# Side-chain replacements in a minibinder against an archaeal GINS protein

The target is a GINS subunit domain-containing protein from a Desulfurococcaceae archaeon, or possibly one domain of it: MFGEQMIKSLMDLATYYHELSPVKVAVFRDLGKLSIGESTELLSKGVEATIPFWLAELLSKDGSVEIKENTLETRDVAMALISEKGSGERDFTKLKPSFYPEARRLLSKVREASLKEPEAAVSLIKLESNLDDLIQYRLRKLTKIAVLSREEEADEYIDKVLIEEAVFLKTLKALISEWRWAVSGRK

The starting design is a 64-residue minibinder: MSLSKILKEKGFNPLGEQSKEAKELLDIFLSNPNVYDEKLEKITEALNKQLDENKESVEKAIKS

The site is largely helical and nonpolar. Binder helix 2 lies across target L10, L13, A14, Y17, I163 and V167, while helix 3 runs from target Q5 past Y16 to W54, L55 and L58. All structures and binding outcomes here come from computation, not experiment. Each variant is compared with the reference, the best design up to that point, which is initially the starting design.

## 1. S4N and D37Q

Together, S4N and D37Q are predicted to destabilize the complex severely. Neither binder S4, in helix 1, nor loop residue D37 has a steady target contact in the reference, yet the variant cannot be placed reliably. The contacts do not explain this loss.

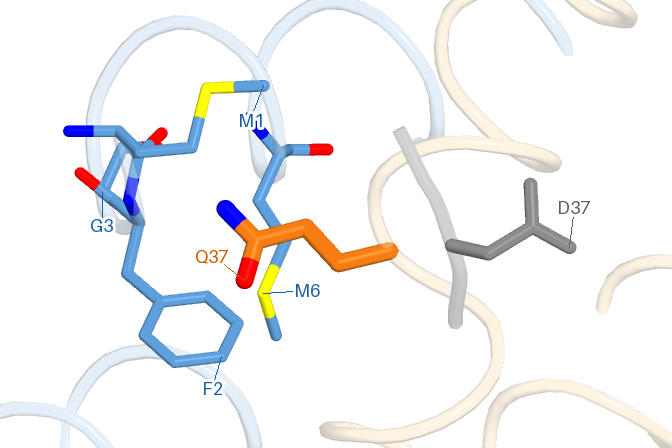
D37Q overlaid on the reference pose near target M1, F2, G3 and M6, with the old side chain gray, the new one orange and target residues blue. Dashes in these pictures mark polar contacts in a single prediction; some don't hold up in repeat predictions, and the text doesn't count them.

## 2. P33A and L47I

P33A with L47I is predicted to impair binding greatly. In the reference, binder loop residue P33 rests against target K170, and L47 in helix 3 meets target Y16. The variant has no dependable pose. Alanine may loosen the loop, or β-branched isoleucine may suit the helix poorly.

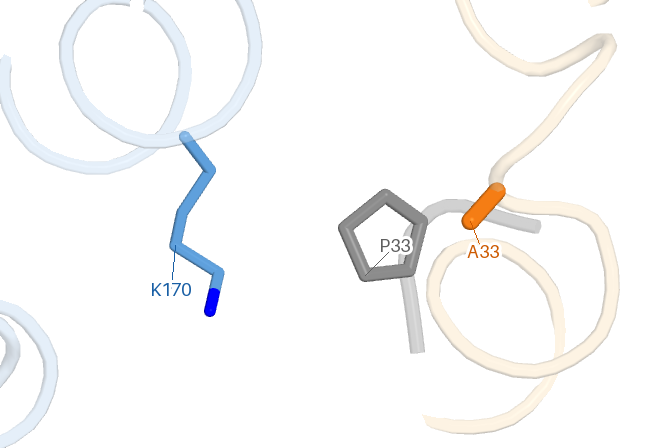
P33A overlaid on the reference pose beside target K170.

## 3. L51E and V58T

The replacements L51E and V58T are predicted to destabilize the complex strongly. Both lie in helix 3, where L51 contacts target Y16, E19 and W54, and V58 contacts target W54, L55 and L58. Added polarity against this mostly nonpolar surface is a plausible cause, although the variant's placement is too uncertain to confirm it.

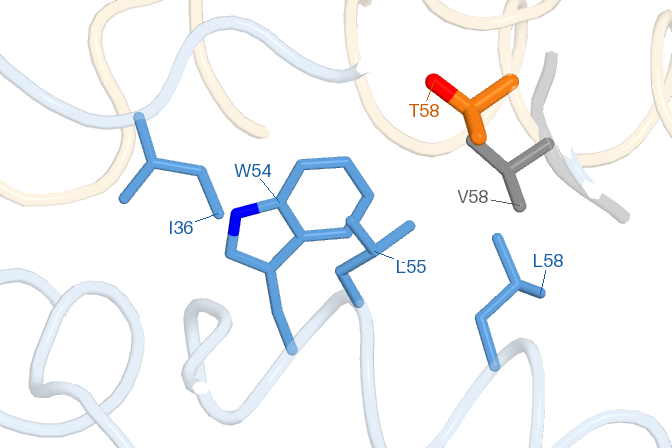
V58T with target I36, W54, L55 and L58.

## 4. E41H and T44K

Combining E41H and T44K is predicted to impair binding sharply. These helix 3 positions originally touch target Q5 and L13, respectively, and no convincing arrangement emerges after replacement. A lysine charge beside the target leucine may be unfavorable, but the histidine could also contribute.

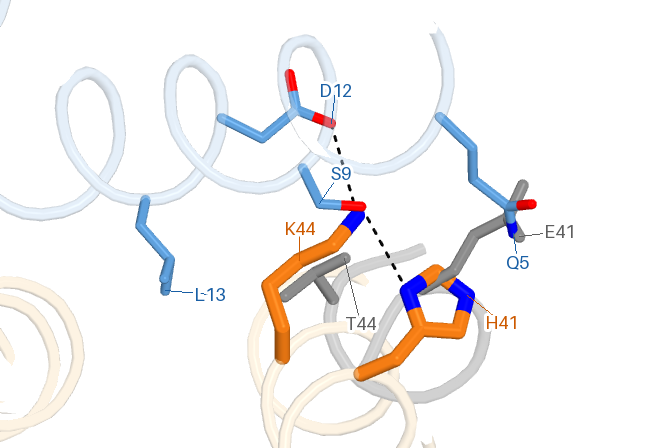
T44K and E41H with target Q5, S9, D12 and L13.

## 5. L15R and E41D

L15R with E41D is predicted to destabilize the complex. Binder R15 grazes target I36 and G37, whereas L15 has no steady partner. The shorter D41 exchanges packing against target Q5 for a hydrogen bond to S9. Binder A22 and L40 also gain packing, so added contacts alone do not ensure a better prediction.

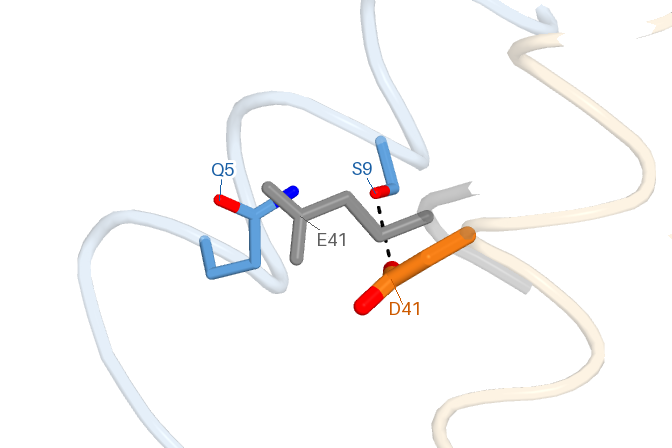
E41D with target Q5 and S9.

## 6. Q18D and L51V

The pair Q18D and L51V is predicted to impair binding severely. Position 18, in helix 2, loses its faint contact with target L20. Binder V51 retains target Y16 but no longer reaches E19 or W54. Further along, binder N54 leaves target W54, and binder V58 leaves target L55 and L58, suggesting that the end of helix 3 sits less closely.

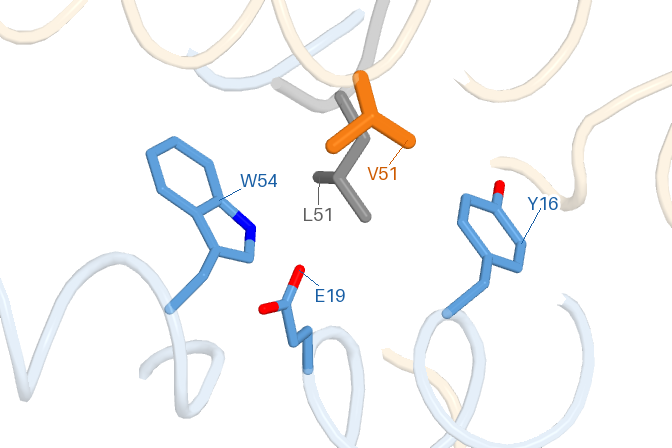
L51V with target Y16, E19 and W54.

## 7. L3I and L26I

L3I and L26I are jointly predicted to destabilize the complex. Position 3, in helix 1, still has no steady contact, and I26 in helix 2 meets target L13, A14 and I163 as leucine does. The unchanged partners offer no explanation, though side-chain shape may matter.

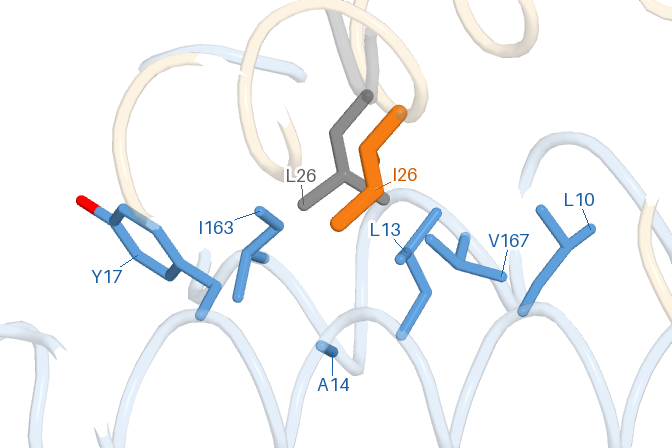
L26I among target L10, L13, A14, Y17, I163 and V167.

## 8. L26N and E59R

Introducing L26N and E59R is predicted to impair binding greatly. No reliable pose remains. Asparagine would put a polar amide among target L13, A14 and I163, a likely penalty, although replacing binder E59, which rests against target L58, may also matter. The starting design remains the reference.

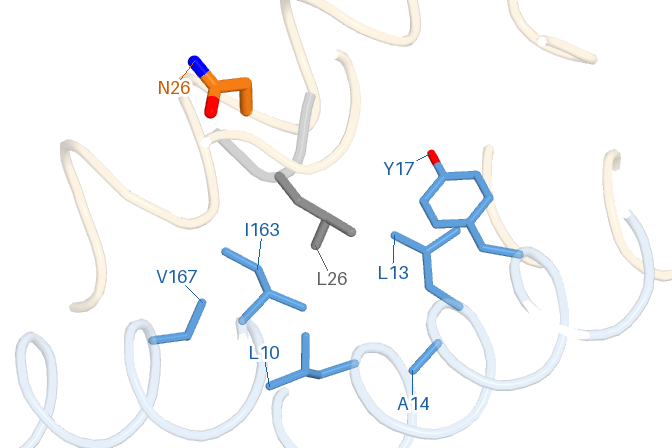
L26N among target L10, L13, A14, Y17, I163 and V167.

## 9. S19K and T44I

S19K with T44I is predicted to stabilize the complex substantially. In helix 2, S19 only brushes target Y17 and L20. The longer lysine lies along target Y17, L20 and S21, hydrogen bonding to S21 and the Y17 backbone. Binder I44 keeps target L13 and adds S9, while nearby E45 gains a hydrogen bond to target Q5 and binder N48 meets target D12.

Lysine's reach and isoleucine's nonpolar surface may both help, but their effects cannot be separated. Both replacements enter the reference.

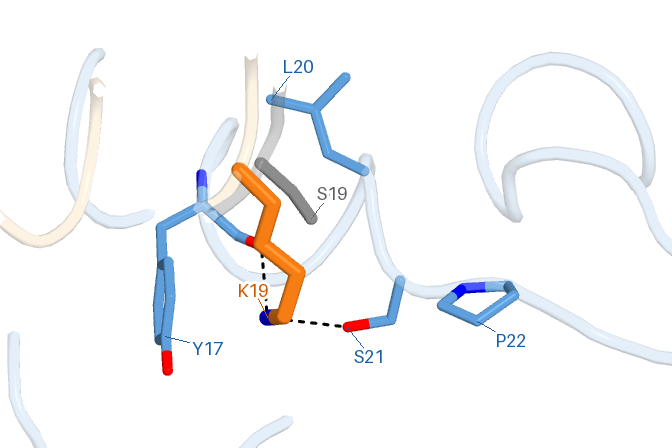
S19K with target Y17, L20, S21 and P22.

## 10. L3I and D37Q

L3I paired with D37Q is predicted to impair binding. Both positions stay peripheral: I3 skims target L34 and L55 as well as L31 and L59, and Q37 remains lightly against target M1. Elsewhere, binder K19 loses its hydrogen bond to the target Y17 backbone, so the cost may be indirect.

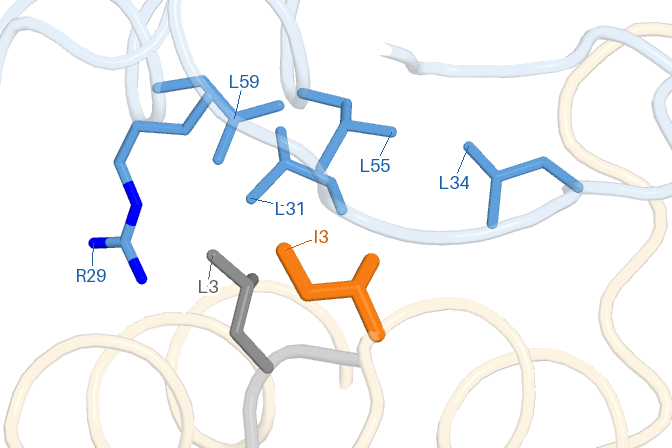
L3I with target R29, L31, L34, L55 and L59.

## 11. L15T and Y36E

The replacements L15T and Y36E are predicted to destabilize the complex. In this reference, binder L15 contacts target I36 and P52, and binder loop residue Y36 covers target M1, M6 and L10. Neither new side chain keeps a steady contact, which points to lost nonpolar packing at either or both sites.

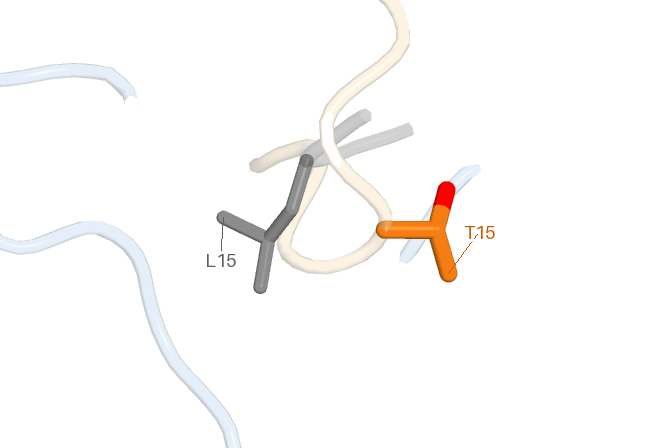
L15T, with the reference binder overlaid on the new pose and no target residue close enough to draw.

## 12. S2D and N34K

Predicted binding is essentially unchanged by S2D and N34K. Both are loop positions at the margin, where D2 grazes target L31, G32 and K33, and K34 only brushes target E178 despite their opposite charges. Binder L3 gains a backbone hydrogen bond with target L31, but packing is lost elsewhere. Neither replacement is retained.

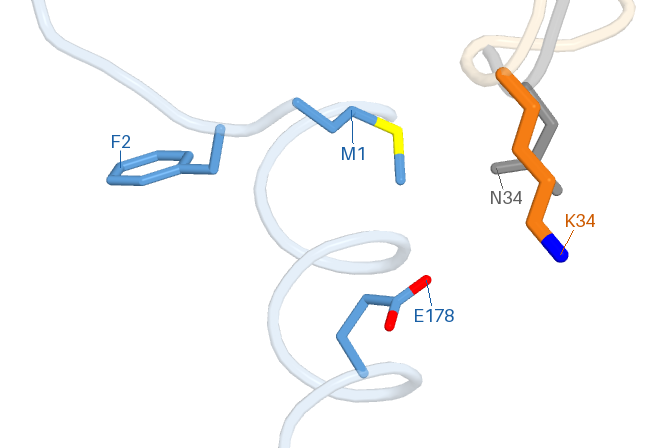
N34K with target M1, F2 and E178.

## 13. L3I and L15E

With L3I and L15E, predicted stability stays about the same. Binder I3 remains marginal, and position 15 trades target I36 and P52 for P22. Leucine therefore appears dispensable here, hinting that Y36E matters in variant 11, although glutamate and threonine need not behave alike. The reference stands.

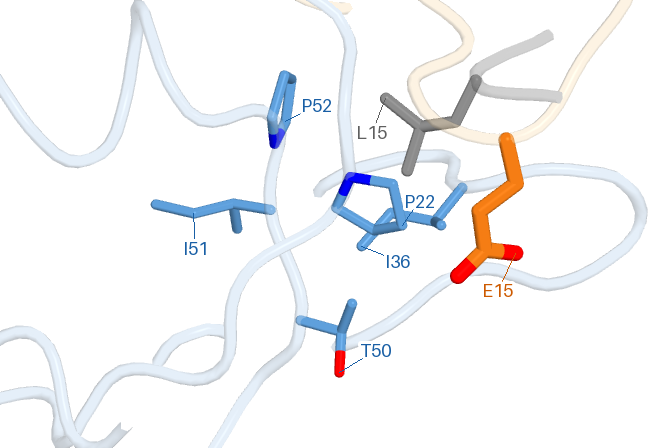
L15E with target P22, I36, T50, I51 and P52.

## 14. K19S and Y36D

K19S combined with Y36D is predicted to impair binding severely. Serine gives up the lysine's hydrogen bonds and close packing around target Y17 to S21, while aspartate loses the tyrosine's contacts with target M1, M6 and L10. The result is consistent with roles for both binder residues, without isolating either.

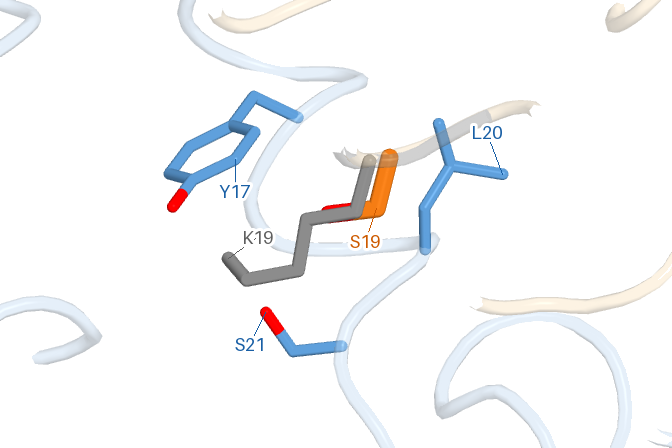
K19S with target Y17, L20 and S21.

## 15. L30A and L47F

L30A and L47F leave predicted binding much as it is. In helix 2, A30 meets target I163 instead of A166, V167 and K170, and in helix 3, F47 meets target Y16 instead of L13. An aromatic gain may offset the smaller side chain, or both replacements may be neutral. Neither is carried forward.

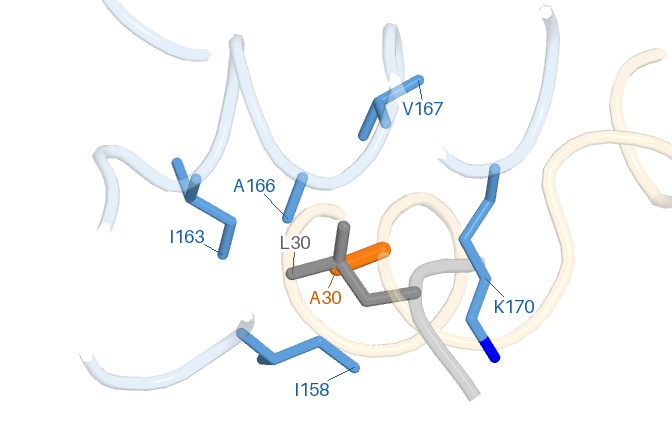
L30A with target I158, I163, A166, V167 and K170.

## 16. S4N and L51G

Together, S4N and L51G are predicted to improve binding. Position 4 loses its faint contacts, and G51 scarcely reaches target Y16, whereas leucine lies against Y16 and L20. The gains occur elsewhere: binder Q18 hydrogen bonds to target Y16, binder L47 packs against that ring, and binder N48 bonds to the target L13 backbone. Binder N48 and D52 relinquish their own contacts with Y16.

Removing the side chain may let neighbors settle around this tyrosine, as glutamate or valine might not. Those earlier variants have different backgrounds and companion replacements, however, and S4N may contribute here. Both replacements are retained.

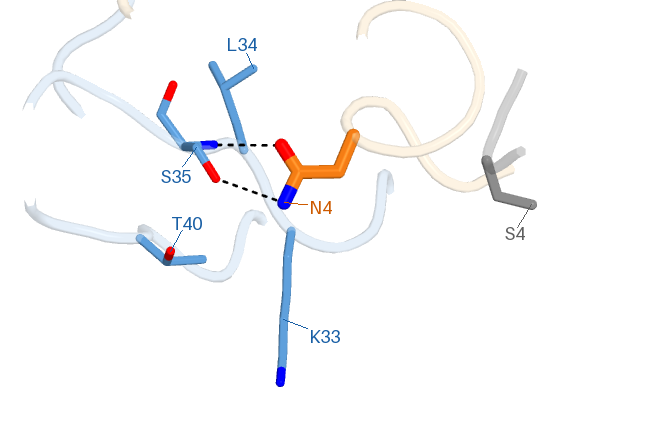
S4N near target K33, L34, S35 and T40, with the reference binder overlaid on the new pose.

## The resulting design and the target's preferences

Variant 16, carrying S4N, S19K, T44I and L51G, is the best overall and is predicted to bind far better than the starting design: MSLNKILKEKGFNPLGEQKKEAKELLDIFLSNPNVYDEKLEKIIEALNKQGDENKESVEKAIKS

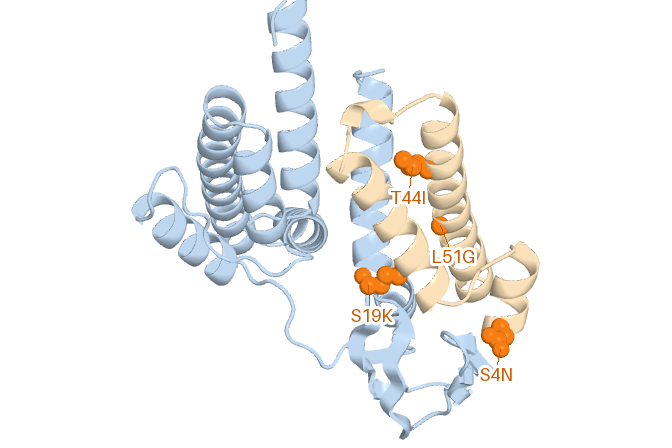
The final complex, with the target pale blue, the binder pale orange and side chains that differ from the start as orange spheres.

Because every variant pairs two replacements, preferences at single positions remain inferences. The predictions favor a nonpolar face on helix 2, with binder A22, L25, L26 and F29 covering target L10, L13, A14, I163 and V167. They also favor a long hydrogen-bond donor such as lysine at binder position 19, reaching target Y17 and S21, and an aromatic residue at 36 against target M1, M6 and L10.

On helix 3, the favored arrangement places isoleucine at 44 beside target S9 and L13, and nonpolar V58 and I62 on the target patch from W54 to L59. Glycine at 51 accompanies hydrogen bonds from the amides of binder Q18 and N48, while binder K55 forms a salt bridge with target E19.

The predictions argue against polar replacements at binder positions 26 and 58, lysine at 44 and acidic residues at 36. Even conservative replacements such as L26I warrant caution, and extra glancing contacts at the margins bring no evident benefit.